# Substitutions in a minibinder against the ribonuclease P protein component

The target is the ribonuclease P protein component from Alphaproteobacteria: MTPPEAPADSVRAGSDQPRAGLSRLAALKSDQVLKNRADFLRAARGPRVVTPGFVLQIRARGDDAPLRVGFTCSKKVGNAVARNRAKRRLREIARLELPAHGAAGTDYVLIGRHQVTATRDFEQMRRDLRAALAPK

The starting binder is: GYTYTILDEDEDSVTFALIEMEDGDPDYDDEGEARLSKEDAERAIALAEEGSDEAYAEIERIIKEAQQ

Predicted complex (target, then binder):
Amino acid sequence: MTPPEAPADSVRAGSDQPRAGLSRLAALKSDQVLKNRADFLRAARGPRVVTPGFVLQIRARGDDAPLRVGFTCSKKVGNAVARNRAKRRLREIARLELPAHGAAGTDYVLIGRHQVTATRDFEQMRRDLRAALAPK
Amino acid sequence: GYTYTILDEDEDSVTFALIEMEDGDPDYDDEGEARLSKEDAERAIALAEEGSDEAYAEIERIIKEAQQ
Repeated sequence: MTPPEAPADSVRAGSDQPRAGLSRLAALKSDQVLKNRADFLRAARGPRVVTPGFVLQIRARGDDAPLRVGFTCSKKVGNAVARNRAKRRLREIARLELPAHGAAGTDYVLIGRHQVTATRDFEQMRRDLRAALAPK
Repeated sequence: GYTYTILDEDEDSVTFALIEMEDGDPDYDDEGEARLSKEDAERAIALAEEGSDEAYAEIERIIKEAQQ
């Protein structure tokens, strides 16, 4: 049960002290990054959006706690630089786009494909994510 | 341990990938990715949720057969 404190921090506008704003001030905190197998399993069961640069899984948790984000990427052949670049690019677009365009109470997983995630223009990758987060 | 992800789904098939859970960064091999029938995908998902080593060996067999 998420008593009033969760709704109070996520729905209260006009407060001097933005409790939900702690998430906004620290774009994505380490506790907002999914690491547990169970969380990835639950996200895998939910809806997904296929974009030109990656796949996005979206799981509404049904609460108003801060959003969380997880990352996975292909280990397929490419040098270590290409793999690290793909992962870094997914983390960067999430850091830049989710605070403003993601929804509270929601888990997101960005899934990189080695062929496209490492090579697509970075600003286009950002637009891919923003479009995937848009309603409908 | 392992988890899974779904990369795509259409009317007849599911593109399934098995993900190795390591410290820091879960990753998948394209050897662990396959387009499966809905029936095989449902079985692979159930096995991934069970999570035993034997279950993961069976998933790998399902994937390998589908990759032909």

All structures and binding changes here come from a computational model's assessment of each variant's interface, not from measurement.

Round 1. The binder takes T to V at position 3 and E to W at position 49. The pair is predicted to be harmless but no help, so the starting design remains the incumbent. In the first strand, V3 keeps threonine's contacts with target F40 and L41 and adds R37. In the first helix, W49 trades a salt bridge to target R45 and a backbone hydrogen bond to R37 for packing against L41 and R42.

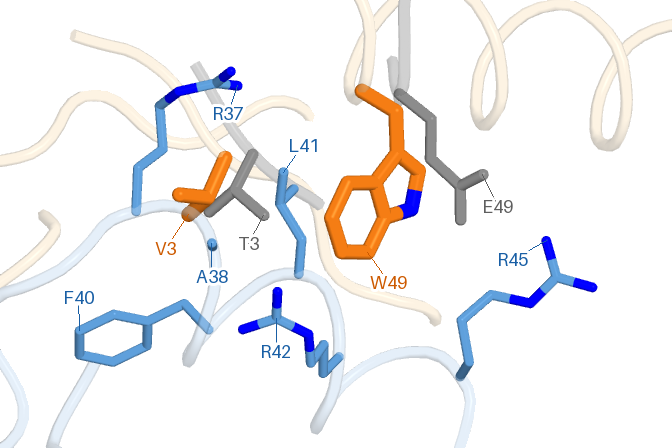
E to W at 49 and T to V at 3 near target R37, L41 and R42, with old side chains gray, new ones orange and target residues blue. Each close-up shows one of several predicted models, with close polar atoms joined by dashes; some don't hold up in repeat predictions, and the text doesn't count them.

Round 2. Changing I to N at position 6, L to Y at position 7 and D to E at position 30 is expected to reduce affinity. In the incumbent, I6 and L7 lie against target R48 and R113, and loop residue D30 pairs with target K76. The variant cannot be placed reliably, so its contacts offer no explanation.

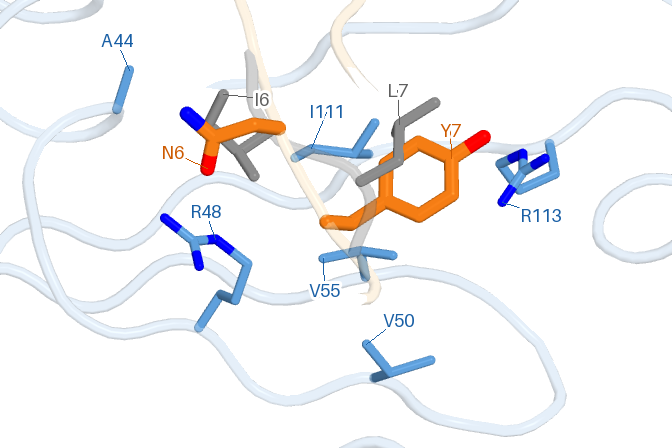
L to Y at 7 and I to N at 6, overlaid on the earlier pose near target R48 and R113.

Round 3. A lone substitution, T to Q at position 3, scores below the incumbent. Binder T3 rests on target F40 and L41, whereas the variant's docking is uncertain. Since valine keeps those contacts, this greasy patch may prefer a compact, branched side chain to a long polar one.

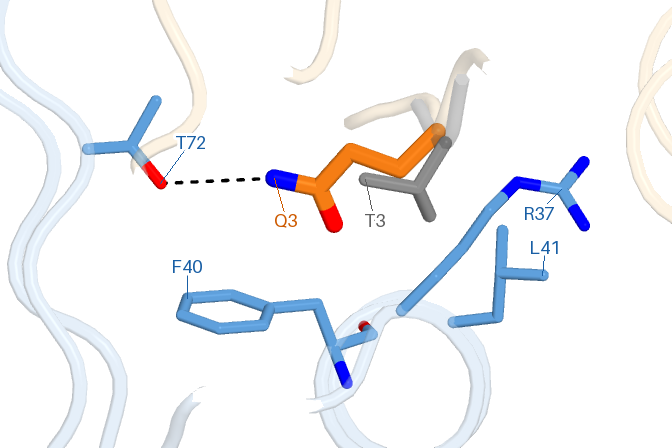
T to Q at 3 beside target F40 and L41.

Round 4. D to E at position 27, Y to W at position 28 and E to W at position 49 together give a predicted gain, making a new incumbent. In the third strand, the longer E27 keeps the salt bridge to target K87 and also reaches R83. Binder W28 gives up tyrosine's hydrogen bonds to target G112 and R113, but retains backbone pairing with C73 and K75 and spreads onto T72 and I111. Binder W49 again meets target L41 and R42. Broader packing and the added charge pair may both contribute, though no substitution is isolated.

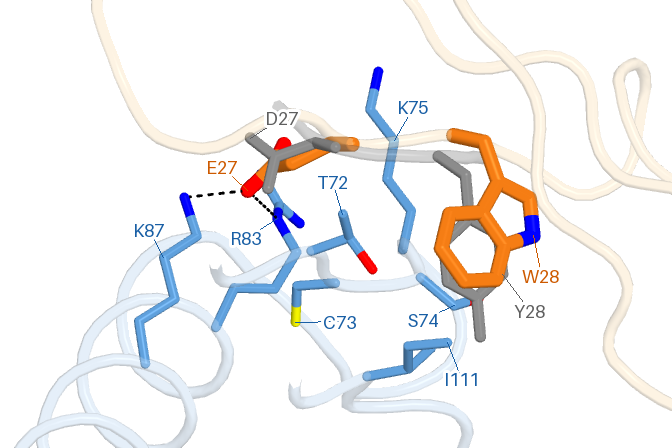
Y to W at 28 and D to E at 27 among target T72, R83, K87 and I111.

Round 5. With I to V at position 19, the design is superior by the score and becomes the incumbent. This second-strand isoleucine only grazes target T72, and valine has no consistent target contact. The contacts do not explain the gain.

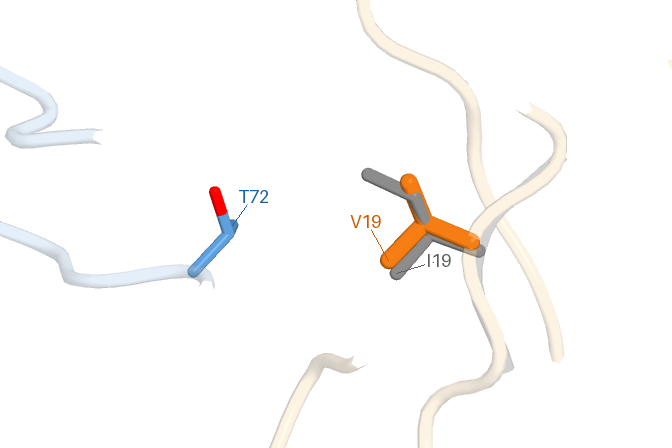
I to V at 19 near target T72.

Round 6. Combining L to R at position 7, D to A at position 25 and E to D at position 27 brings a large predicted loss, with no dependable binding arrangement. The incumbent's D25 and E27 form salt bridges across target R83, K87 and R91. Removing one acid, shortening the other and placing a positive charge near target R113 could each suit this basic surface poorly.

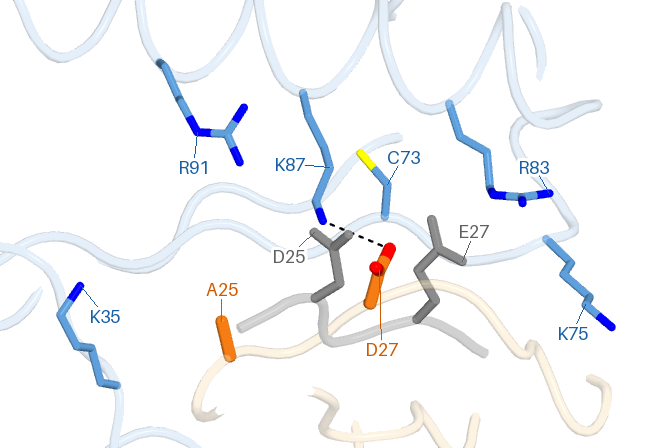
E to D at 27 and D to A at 25 near target R83, K87 and R91.

Round 7. M to F at position 21, with W to E at position 49, is inferior by the score. In the second strand, F21 keeps methionine's contacts with target R37 and F40 and adds N36. Binder E49 abandons target L41 and R42 for a salt bridge to R45, while binder E42 loses its own bridge to that arginine. Either substitution could be responsible.

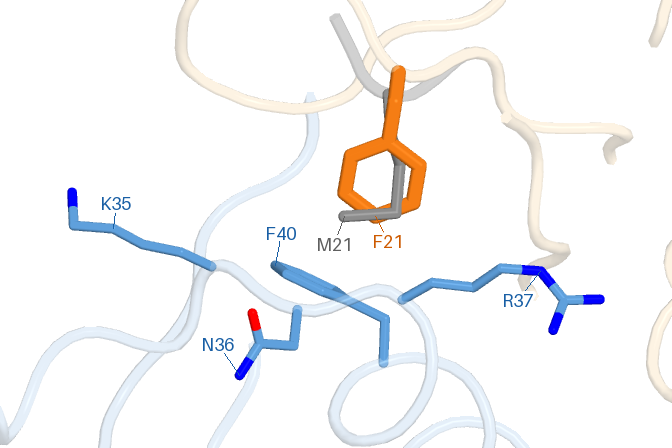
M to F at 21 beside target N36, R37 and F40.

Round 8. The variant with M to Y at position 21 and W to Y at position 28 scores far below the incumbent. Binder Y21 adds a hydrogen bond to the backbone of target K35, and binder Y28 one to that of G112. However, position 28 stops packing against target T72 and I111, and binder E27 and E33 lose their bridges to target R83 and K76. The new bonds apparently do not offset these losses.

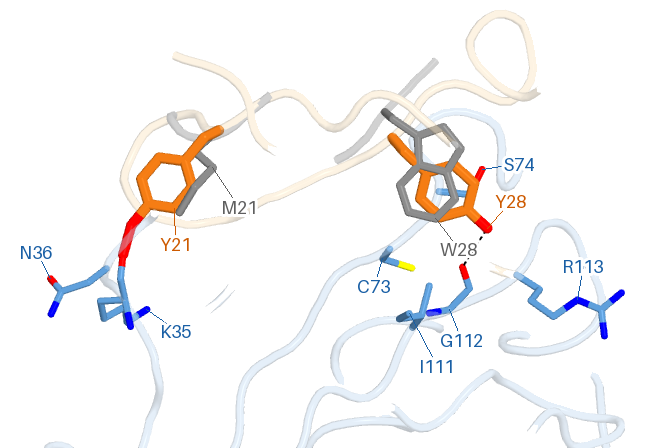
W to Y at 28 and M to Y at 21 with target K35, I111 and G112.

Round 9. Y to I at position 4 and E to Y at position 27 are expected to reduce affinity sharply. They remove a ring lying on target L41 and A44 and an acid paired with target R83 and K87. Either may matter, but the modelled complex is too uncertain to show what replaces these contacts.

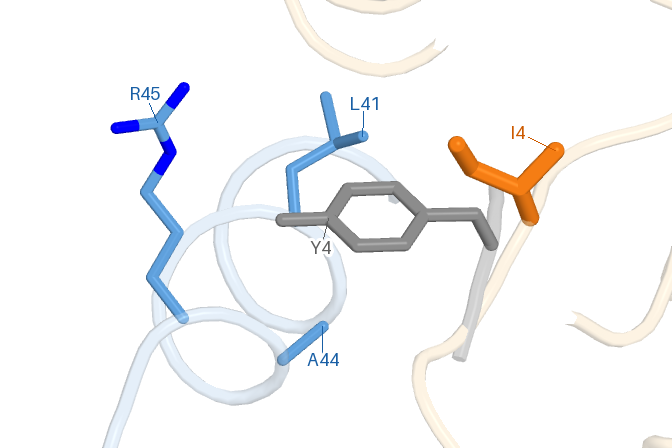
Y to I at 4, overlaid on the earlier pose near target L41 and A44.

Round 10. T to L at position 5 plus L to Q at position 7 is predicted to be very harmful. Binder L5 exchanges a hydrogen bond to target Q57 for packing on I111, while binder Q7 only brushes target R113. Binder W28 also loses its backbone bond to target C73, suggesting that changes in the first strand can disturb the third.

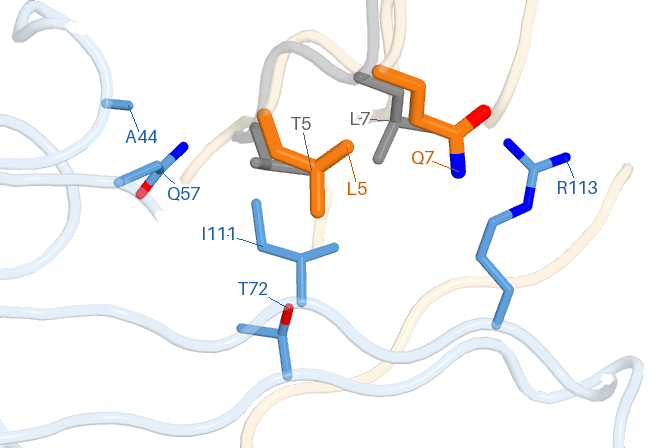
T to L at 5 and L to Q at 7 near target Q57, I111 and R113.

Round 11. Y to L at position 4, L to Y at position 7 and W to A at position 28 produce a large predicted loss. No trustworthy pose emerges. All three original side chains pack against the target, and alanine is presumably too small to replace tryptophan's coverage of target T72, C73, S74 and I111.

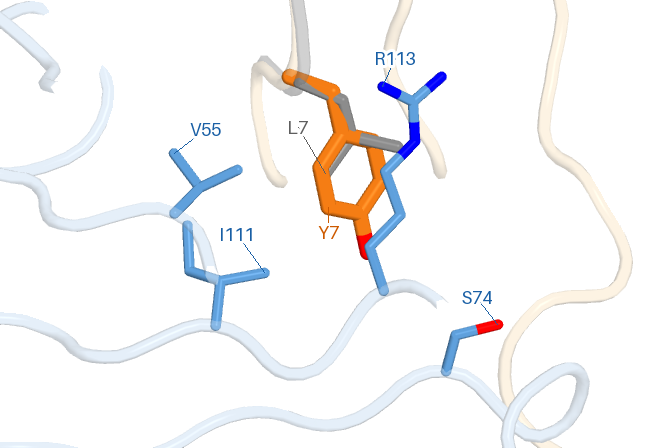
L to Y at 7, overlaid on the earlier pose near target V55 and R113.

Round 12. With P to A at position 26, W to Y at position 28 and W to E at position 49, the variant scores about level with the incumbent, which stays. Binder A26 preserves proline's contacts with target F40, T72 and C73. Binder Y28 keeps the backbone pairing and trades target I111 for a bond to G112, while binder E49 leaves target L41 and R42 for R45. In this combination, neither tryptophan appears essential.

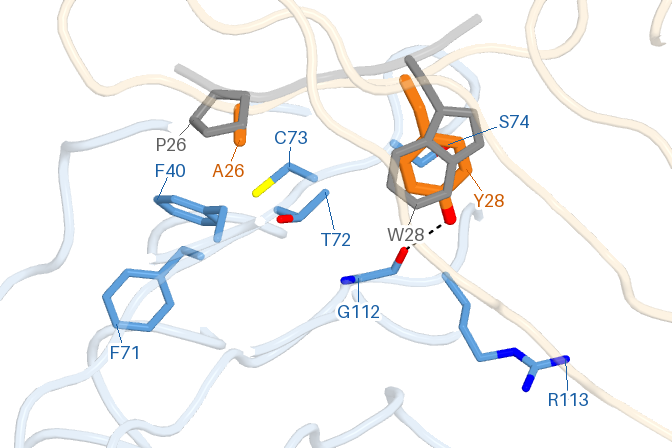
W to Y at 28 and P to A at 26 beside target F40, T72, C73 and G112.

Round 13. On its own, M to L at position 21 is predicted to be harmful. Leucine still touches target R37 and F40 and adds T72, yet binder E27 loses its packing on target C73, and binder W28 its backbone bond there. Flexible, unbranched methionine may fit this spot better than a branched chain or the rings tried earlier.

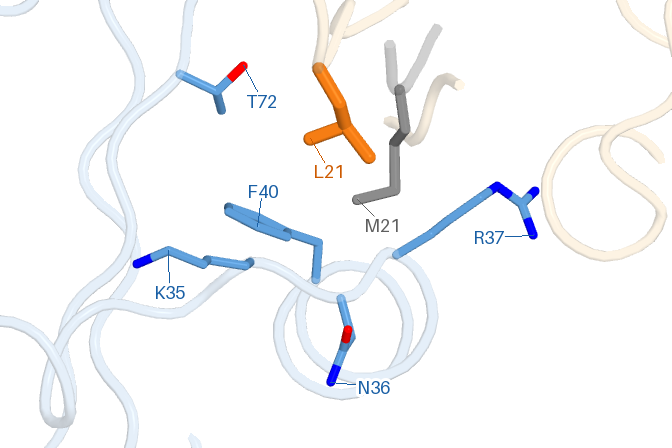
M to L at 21 among target R37, F40 and T72.

Round 14. E to V at position 27, E to D at position 33 and E to Q at position 42 leave the design far inferior by the score. The glutamates form salt bridges with target R83 and K87, K76 and R113, and R45, respectively, and the replacements keep none. Even D33, still acidic, loses its partners, which suggests that reach matters as well as charge.

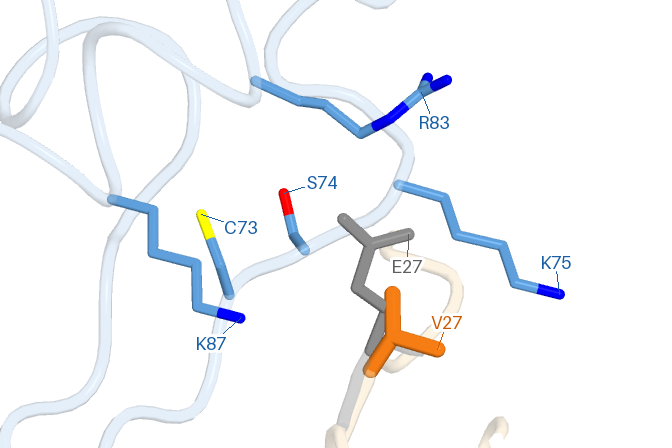
E to V at 27 near target C73, R83 and K87.

Round 15. L to I at position 7 with W to Y at position 28 is expected to reduce affinity greatly. Binder I7 leaves target R113 and only skims V55. Binder Y28 retains tryptophan's partners, though binder D29 and E33 lose contacts with target K75 and K76. Because tyrosine is tolerated in round 12, suspicion falls on position 7, without proof.

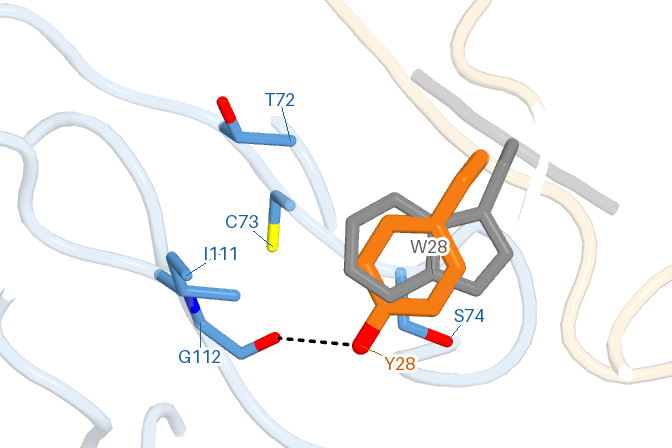
W to Y at 28 beside target T72, C73, S74 and I111.

Round 16. T to V at position 5 and P to A at position 26 are expected to enhance affinity, and both enter the incumbent. Binder V5 replaces the hydrogen bond to target Q57 with nonpolar contact on I111. Binder A26 loses target F40 but keeps T72 and the backbone bond to C73. Elsewhere, binder D30 gains a bridge to target K76 as binder D25 loses one to R91. Leucine also reaches target I111 in round 10, so that contact alone does not guarantee a gain.

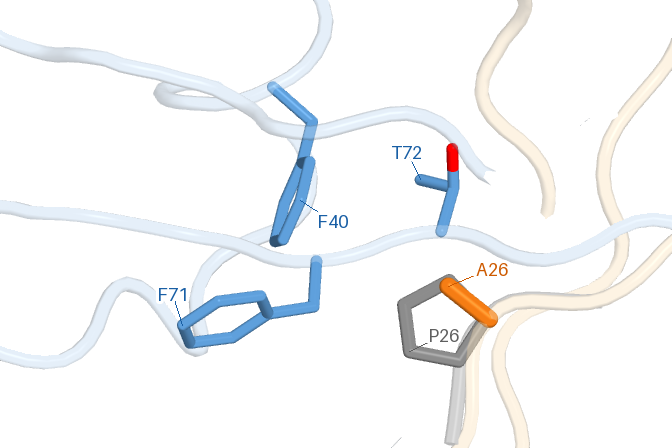
P to A at 26 near target F40, F71 and T72.

Round 17. Y to K at position 4, L to F at position 7 and A to L at position 26 together score far below the incumbent. The binder's placement is unresolved. A positive charge beside target L41 and A44, or extra bulk against target R113 or T72, might disrupt the former packing.

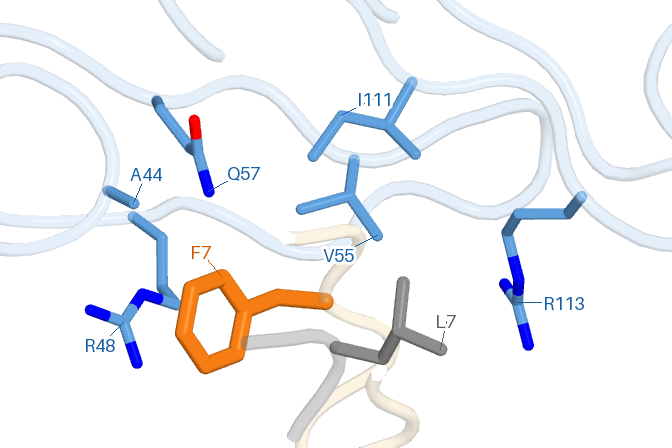
L to F at 7 near target V55, I111 and R113.

The best design is that of round 16, which scores far above the start and has a confidently predicted interface. It carries V5, V19, A26, E27, W28 and W49: GYTYVILDEDEDSVTFALVEMEDGDAEWDDEGEARLSKEDAERAIALAWEGSDEAYAEIERIIKEAQQ

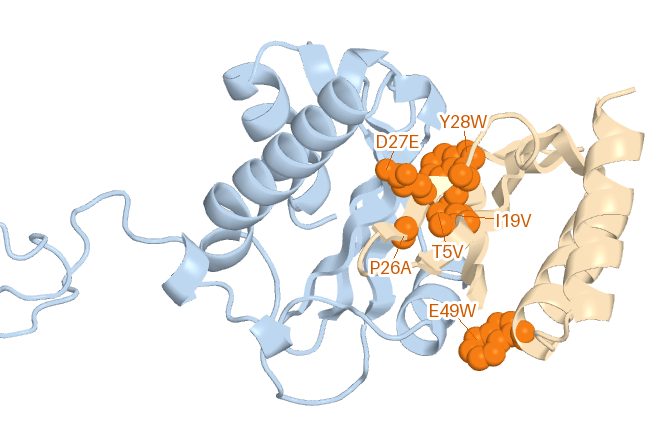
The final complex, with the target pale blue, the binder pale orange and side chains that differ from the start as orange spheres.

The predictions favor a binder whose third strand pairs its backbone with target C73 and K75. That strand suits a small residue at position 26, glutamate at 27 to reach target R83 and K87, and an aromatic ring at 28, with tryptophan the safer choice. Acids at binder positions 9, 25, 30 and 33 complement target R48, K87 and K76.

The favored packing puts a compact side chain at binder position 3, tyrosine at 4 and methionine at 21 over the target helix bearing R37, F40, L41 and A44. Valine at 5 meets target I111 and leucine at 7 meets target R113, while valine is preferred to isoleucine at 19 and position 49 is more permissive. The predictions argue directly against glutamine at 3 and leucine at 21. They also discourage replacing binder Y4 or L7, and shortening or neutralizing the interface glutamates, although that evidence comes only from combined substitutions.